User: The target is an acetyltransferase from Corynebacterium.

Target sequence: MNELREQMRNSQWHMPASGPENERTFRLVKEFNDLGNCDMKRGKENLTELFCNSPAAPQGHAPLNLEFGDNVEFGEGCFFNFGTTILAQAKVSFGARTMIGPHCSFITVGHPVEDHAMRAEGWEIAHPITIGKNCWFGTNITVLPGVTISDNCVIGAGTLVTKDVPYNSLVLGSPGKVVRTLDV

Starting minibinder: SEELTVDLNDPVQAAKLFAAVFFGDPPDAEPDDLTIALGVEFADFLKTRALFMGPEPVVIDNPKKEVIINVDVSEEGVDFTATATITDLRNS

The predicted pose of the binder on its target:
């Protein structure tokens, strides 16, 4: 039984701790990264094992930075590029055919903003991130805790996504703003 | 359906592909600077995918349209031609 994992998944304040799932995740991530994109079949097999609760395995390019691989789910046909970071203390899900550009980060976890005593003690809280289908992420995008990006969105390079994004949106900037409705 | 063939190494052609797929623009519409920037980035994604993931097409399956993008890579690995087939589902 892992009460810490339940606290993370249910967006409760918790203390950080290493555990068997992150030990498994870090080992498998090292194996994937050590392949160096030189064996795409073995890489996909490794990602299948790594994302053990995902309905489909993504394709992707190392290096990958990941916590809690059992909390990440991909629909069919997803792709992630070089330098992707996923901190999945809470669930992170990607809908089918979503394409992730280089150096994108999906961060479910944060620390107290106003309570400096709790922050000094290391308290964390996580909120899930949900990404719809048919999204395309450009380069160097950060998605903050608790964000839902709906289907058919394009997130332009360098965007900091701080709020939910409705269907069929082009989002640019830091902080991200919907600048156009896409004809999709 | 419509078909558009572009040289992914040409920023203006890459922009026209992006605009046709995501903005619904006609293939001959002149792209602005933002569209060129987005198109170049999308072209880089398509090139990377074609080199590393093989010949499978990119499929963008939306309620209003289906887009199938095939990328042909030269033997030397430096020329990339994308052919997008766009089927408007709103008329069926």
């Amino acid at each position: 039984m892992n009460e810490l994992r339940e606290q993370m998944r249910n967006s409760q304040w918790h203390m950080p701790a290493s555990g068997p799932e992150n030990e498994r995740t870090f080992r498998l991530v090292k194996e994937f990264n050590d392949l160096g994109n030189c064996d795409m079949k073995r890489g996909k097999e490794n990602l299948t094992e790594l994302f053990c609760n995902s309905p489909a395995a993504p394709q992707g390019h190392a290096p990958l930075n990941l916590e809690f691989g059992d909390n990440v789910e991909f629909g069919e046909g997803c792709f992630f590029n070089f330098g992707t970071t996923i901190l999945a203390q809470a669930k992170v899900s990607f809908g089918a055919r979503t394409m992730i550009g280089p150096h994108c980060s999906f961060i479910t976890v944060g620390h107290p903003v106003e309570d400096h005593a709790m922050r000094a003690e290391g308290w964390e809280i996580a909120h899930p991130i949900t990404i719809g289908k048919n999204c395309w992420f450009g380069t160097n995008i950060t998605v903050l805790p608790g964000v839902t990006i709906s289907d058919n969105c394009v997130i332009g390079a360098g965007t900091l996504v701080t709020k939910d994004v409705p269907y069929n949106s082009l989002v640019l900037g830091s902080p991200g703003k919907v600048v156009r409705t896409l004809d999709v | 359906s419509e078909e558009l063939t572009v040289d992914l190494n040409d920023p203006v052609q890459a922009a026209k592909l992006f605009a046709a797929v995501f903005f619904g623009d006609p293939p001959d519409a002149e792209p602005d600077d933002l569209t060129i920037a987005l198109g170049v980035e999308f072209a880089d994604f398509l090139k990377t995918r074609a080199l590393f993931m093989g010949p499978e097409p990119v499929v963008i399956d939306n309620p209003k349209k289906e887009v199938i993008i095939n990328v042909d890579v030269s033997e030397e690995g430096v020329d990339f031609t994308a052919t997008a087939t766009i089927t408007d589902l709103r008329n069926s």

Advisor: All structures and binding outcomes here are computed predictions, not measurements.

User: The first trial is Phe45→Pro, in the binder's second helix. What happens?

Advisor: The modelled interaction gets weaker. Phe45 lies against the target's Phe79 and Met99, whereas the variant has no reliable placement. Proline removes the aromatic ring and probably disturbs the helix. The starting design remains the parent.

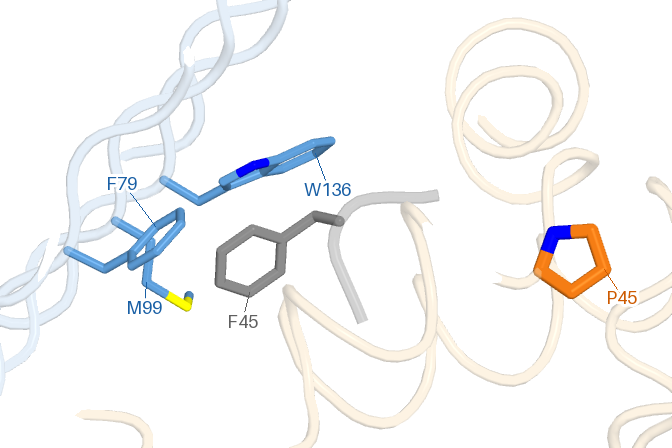
Phe45→Pro overlaid on the parent's pose near target Phe79, Met99 and Trp136, with the old side chain gray, the new one orange and target residues blue. Only one of the repeated predictions is pictured each time, with dashes for its possible hydrogen bonds; the discussion ignores those that don't recur across predictions.

User: What about Leu34→Met, earlier in that helix?

Advisor: The modelled interaction is essentially unchanged. Methionine touches the target's Leu172 as leucine does, so a flexible hydrophobic chain seems an adequate substitute. The parent keeps leucine.

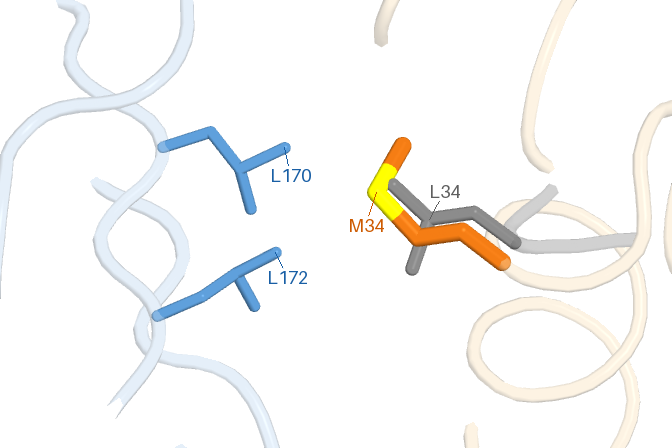
Leu34→Met beside target Leu170 and Leu172.

User: And Asp25→Tyr, in a binder loop?

Advisor: This leaves the modelled interaction about level. Aspartate only grazes the target's Arg180, while tyrosine rests against it and forms a hydrogen bond. The added contact brings no clear gain, and Asp25 stays.

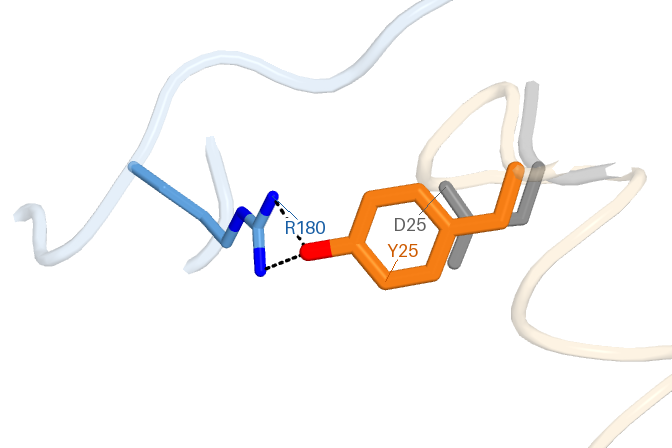
Asp25→Tyr next to target Arg180.

User: How does Leu38→Trp fare in the second helix?

Advisor: It weakens the modelled interaction. Leu38 sits against the target's Leu170, but with tryptophan the binding arrangement becomes uncertain. The large ring may not fit, and it is not adopted.

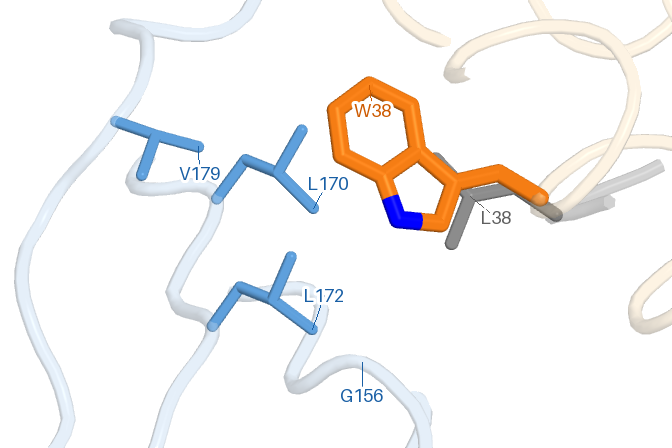
Leu38→Trp among target Gly156, Leu170, Leu172 and Val179.

User: What does Phe18→Tyr/Phe45→Met/Val59→Trp do?

Advisor: The modelled interaction weakens, with no dependable pose. In the parent, first-helix Phe18 meets the target's Trp136 and Val154, Phe45 meets Phe79 and Met99, and second-strand Val59 meets Arg97. Any of these fits could be upset, so no single replacement takes the blame. None is kept.

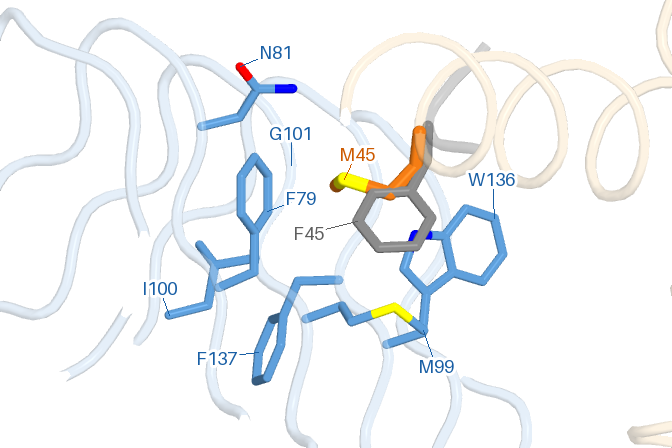
Phe45→Met near target Phe79, Asn81, Met99 and Trp136.

User: Next is Phe45→Asp/Thr48→Ser/Arg49→Lys, all in the second helix.

Advisor: The modelled interaction gets stronger, and this becomes the parent. Asp45 trades phenylalanine's packing for hydrogen bonds to the target's Asn81 and Trp136. Ser48 gives up threonine's contact with target Phe82 and hydrogen-bonds to His61 and Asn81. Lys49 lies against target Phe79, where arginine had no steady partner. Small polar groups appear to suit this patch, though the credit belongs to the set.

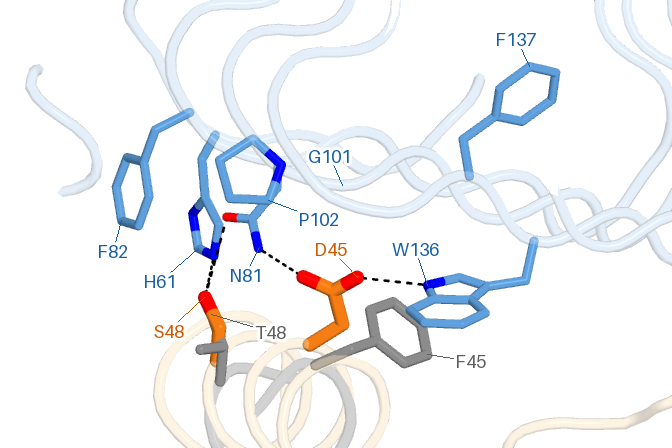
Phe45→Asp and Thr48→Ser near target His61, Asn81, Phe82 and Trp136.

User: What about Phe22→Val in the first helix?

Advisor: The modelled interaction becomes much weaker. Phe22 contacts the target's Val154, and its backbone hydrogen-bonds to that of Asp183. Valine, which yields no trustworthy pose, is shorter and less suited to helices, and either could matter. The parent stands.

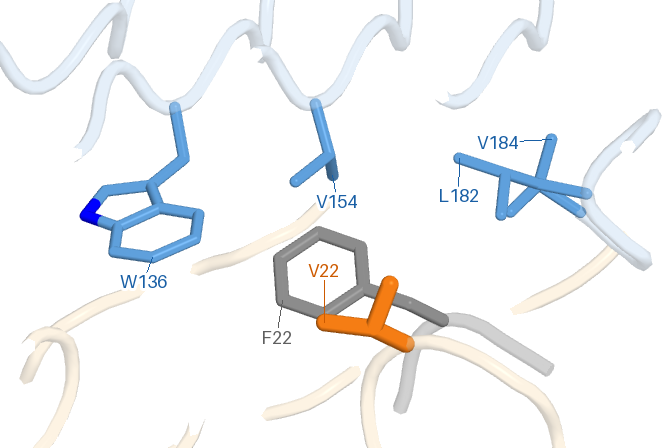
Phe22→Val near target Trp136, Val154, Leu182 and Val184.

User: And Glu41→Asp in the second helix?

Advisor: The modelled interaction grows much stronger, making this the parent. Aspartate keeps glutamate's hydrogen bonds to the backbone and side chain of target Thr139 and still touches Trp136, but no longer presses on Gly138 and Thr139. Elsewhere, binder Asn62 gains contact with target Asn134. The shorter acid may let the helix settle better, although the contacts hardly explain so large a gain.

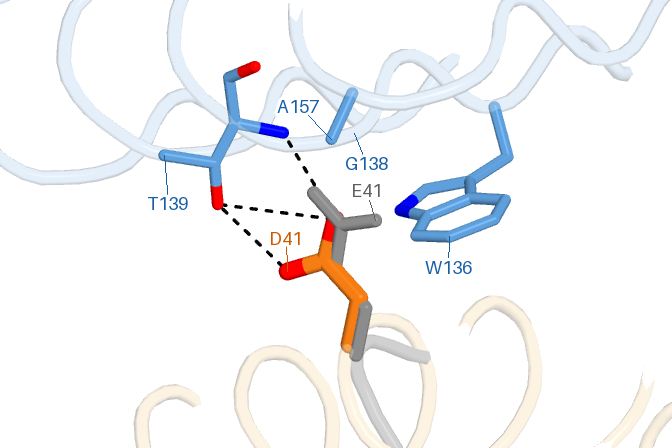
Glu41→Asp beside target Trp136, Gly138, Thr139 and Ala157.

User: What comes of Phe52→Met, further along that helix?

Advisor: There is little change in the modelled interaction. Methionine retains the target's His61 and exchanges Phe82 for Asn37 and Met40, while binder Asn62 loses Asn134. The ring seems dispensable, but the parent keeps it.

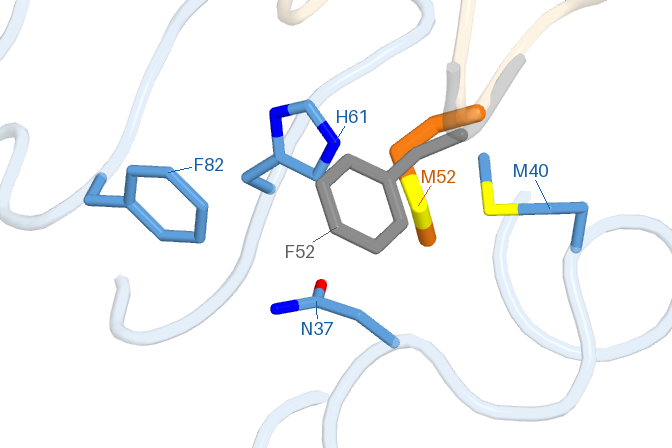
Phe52→Met among target Asn37, Met40, His61 and Phe82.

User: How about Phe23→Ala/Phe42→Tyr/Asp45→Pro?

Advisor: Together they make the modelled interaction far weaker, and no convincing pose emerges. Alanine removes the first-helix ring that covers target Leu170, Arg180 and Leu182. Tyrosine adds a hydroxyl to a ring lying on target Trp136, and proline cannot reproduce Asp45's hydrogen bonds. Their effects cannot be separated, and all are dropped.

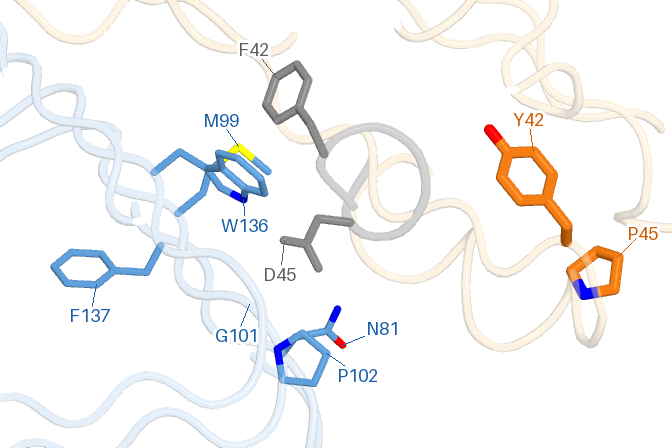
Asp45→Pro and Phe42→Tyr overlaid on the parent's pose near target Asn81, Met99 and Trp136.

User: What does Val59→Asp do in the second strand?

Advisor: It sharply weakens the modelled interaction. Valine rests on the target's Arg97, so an acid might seem a natural partner, yet the variant cannot be placed reliably. Aspartate probably sacrifices both nonpolar packing and valine's preference for strands. Val59 stays.

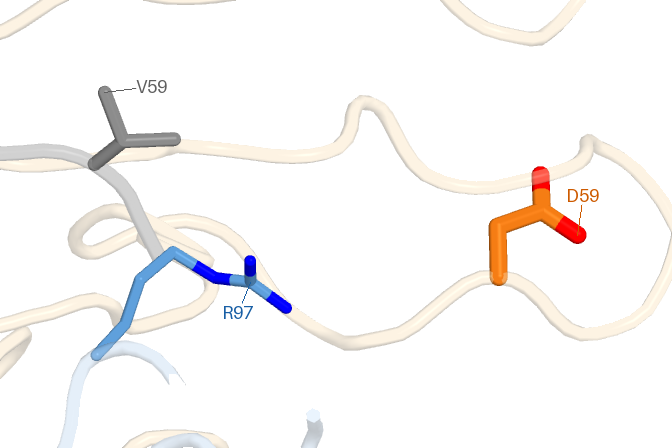
Val59→Asp overlaid on the parent's pose beside target Arg97.

User: And Lys49→Arg, restoring the original residue?

Advisor: The modelled interaction holds about steady. Arginine keeps the target's Phe79 and adds Met99, while some packing by binder Leu38 and Met53 lapses. This suggests lysine was not the main source of the earlier combined gain, though it stays in the parent.

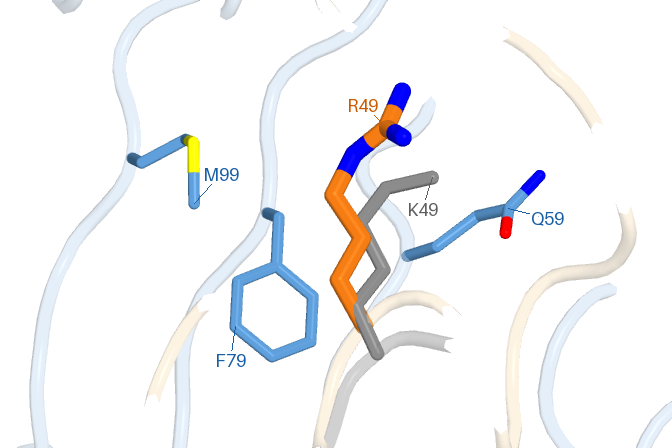
Lys49→Arg near target Gln59, Phe79 and Met99.

User: What happens with Asn62→Thr in the second strand?

Advisor: A stronger modelled interaction results, and this is the new parent. Threonine gives up asparagine's hydrogen bond and packing with target Asn134, keeps Val184 and picks up Asn152. Binder Phe22 also reaches target Leu182. A branched, strand-favoring residue may be worth more here than the lost bond.

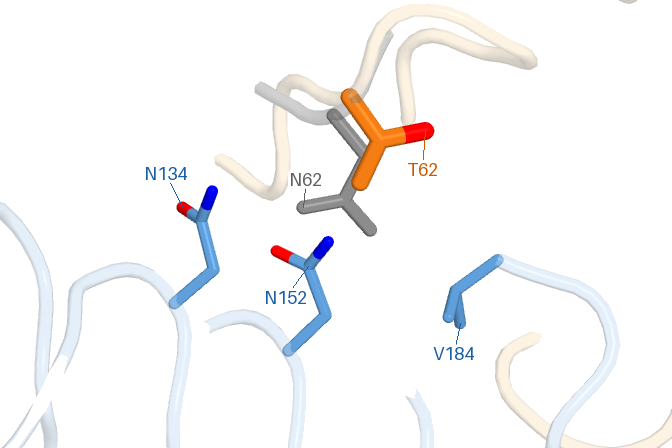
Asn62→Thr among target Asn134, Asn152 and Val184.

User: How does Leu38→Ser fare?

Advisor: The modelled interaction is far weaker, so leucine stays. Serine loses the target's Leu170 and merely brushes Trp136. Binder Phe22 also loses Leu182 and its backbone bond to Asp183, and new salt bridges elsewhere do not compensate. Given the tryptophan result, this site seems to need a medium-sized hydrophobic residue.

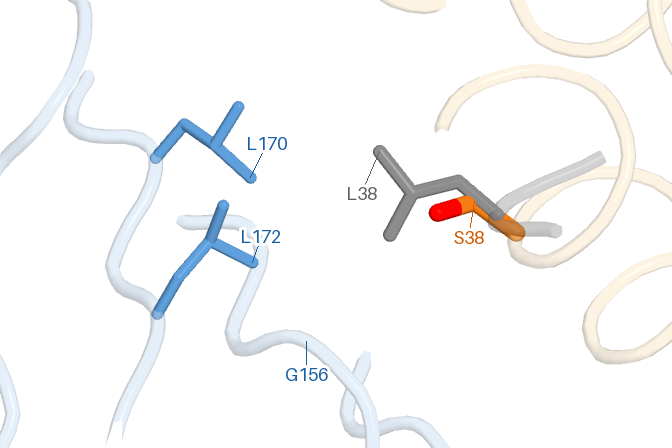
Leu38→Ser near target Gly156, Leu170 and Leu172.

User: And Leu34→Trp?

Advisor: The modelled interaction gets weaker, and the parent is retained. Tryptophan touches the target's Leu172 just as leucine does, so the contacts do not explain the loss. Since methionine is tolerated, rigid bulk may be the problem.

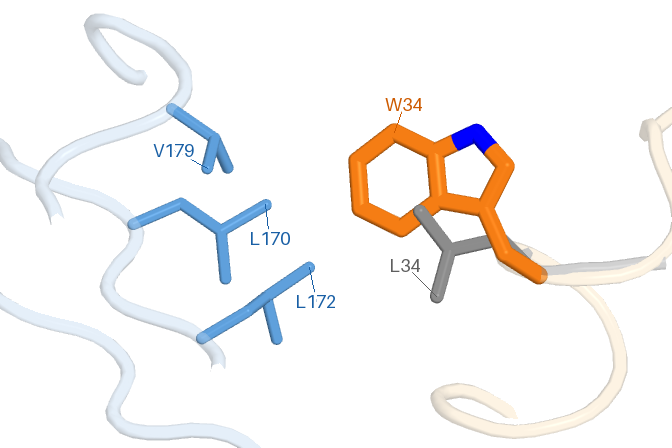
Leu34→Trp near target Leu170, Leu172 and Val179.

User: What about Phe22→Tyr?

Advisor: It strengthens the modelled interaction and is carried forward. Tyrosine preserves the packing on target Val154 and Leu182 and the backbone bond to Asp183. Binder Lys64 gains a salt bridge to Asp183, while Lys65 loses contact with Val184. The hydroxyl shows no bond to the target, so the benefit may be indirect.

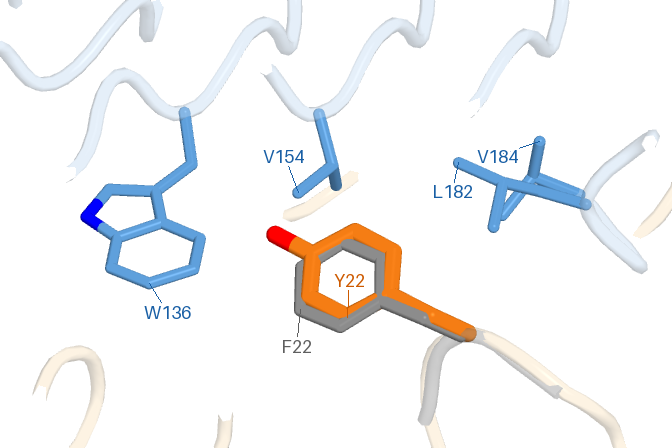
Phe22→Tyr near target Trp136, Val154, Leu182 and Val184.

User: What does Leu38→Lys/Phe52→Tyr/Asp61→Lys do?

Advisor: The modelled interaction weakens greatly, leaving no credible pose. Lys38 puts a charge where leucine meets target Leu170, Tyr52 alters the ring against His61, and Lys61 reverses the charge of a residue whose backbone bonds to Asn134. Earlier trials make position 38 a suspect, but it is not isolated here. The parent is unchanged.

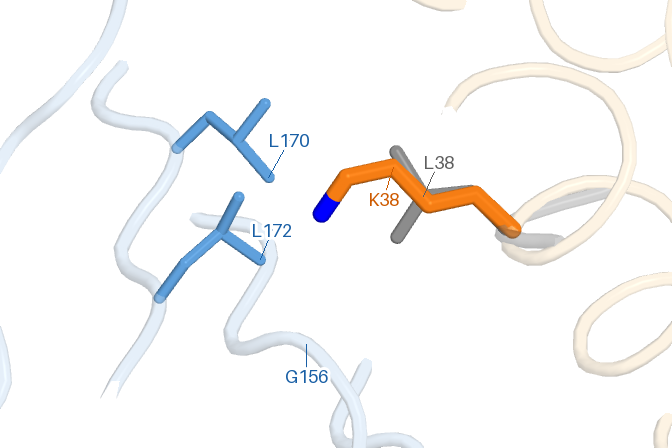
Leu38→Lys overlaid on the parent's pose near target Gly156, Leu170 and Leu172.

User: Which design is best overall?

Advisor: The current parent, carrying Phe22→Tyr/Glu41→Asp/Phe45→Asp/Thr48→Ser/Arg49→Lys/Asn62→Thr. Its modelled interaction is much stronger than the starting design's, and its interface is predicted with confidence.

Final sequence: SEELTVDLNDPVQAAKLFAAVYFGDPPDAEPDDLTIALGVDFADDLKSKALFMGPEPVVIDTPKKEVIINVDVSEEGVDFTATATITDLRNS

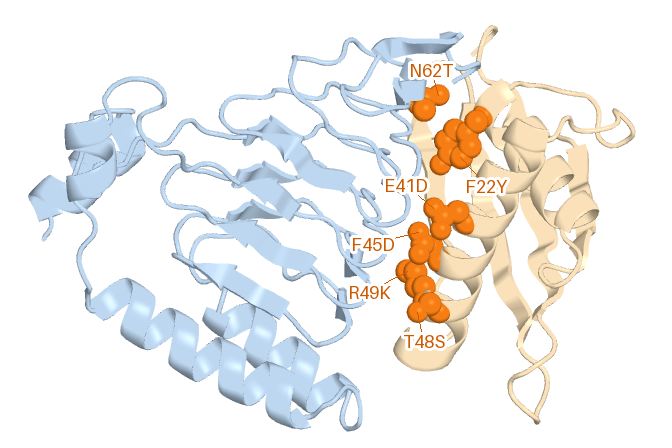
The final complex, with the target pale blue, the binder pale orange and side chains that differ from the start as orange spheres.

User: What does this target want from a binder?

Advisor: The predictions favor hydrophobic packing alongside short polar side chains. Binder position 22 prefers an aromatic ring, best of those tried tyrosine, against target Val154 and Leu182. Leu38 suits target Leu170, and leucine or methionine at 34 suits Leu172. Binder Phe18, Phe23 and Phe42 add packing, though none was changed alone.

For the polar part, the predictions favor Asp41 at target Thr139, and Asp45 with Ser48, supported only as a group, around Asn81, Trp136 and His61. In the binder's second strand, they favor branched Val59 against target Arg97 and Thr62 against Asn152 and Val184. Positions 25, 49 and 52 tolerate the alternatives tried.

They disfavor proline at 45, tryptophan at 34 or 38, serine at 38, valine at 22 and aspartate at 59.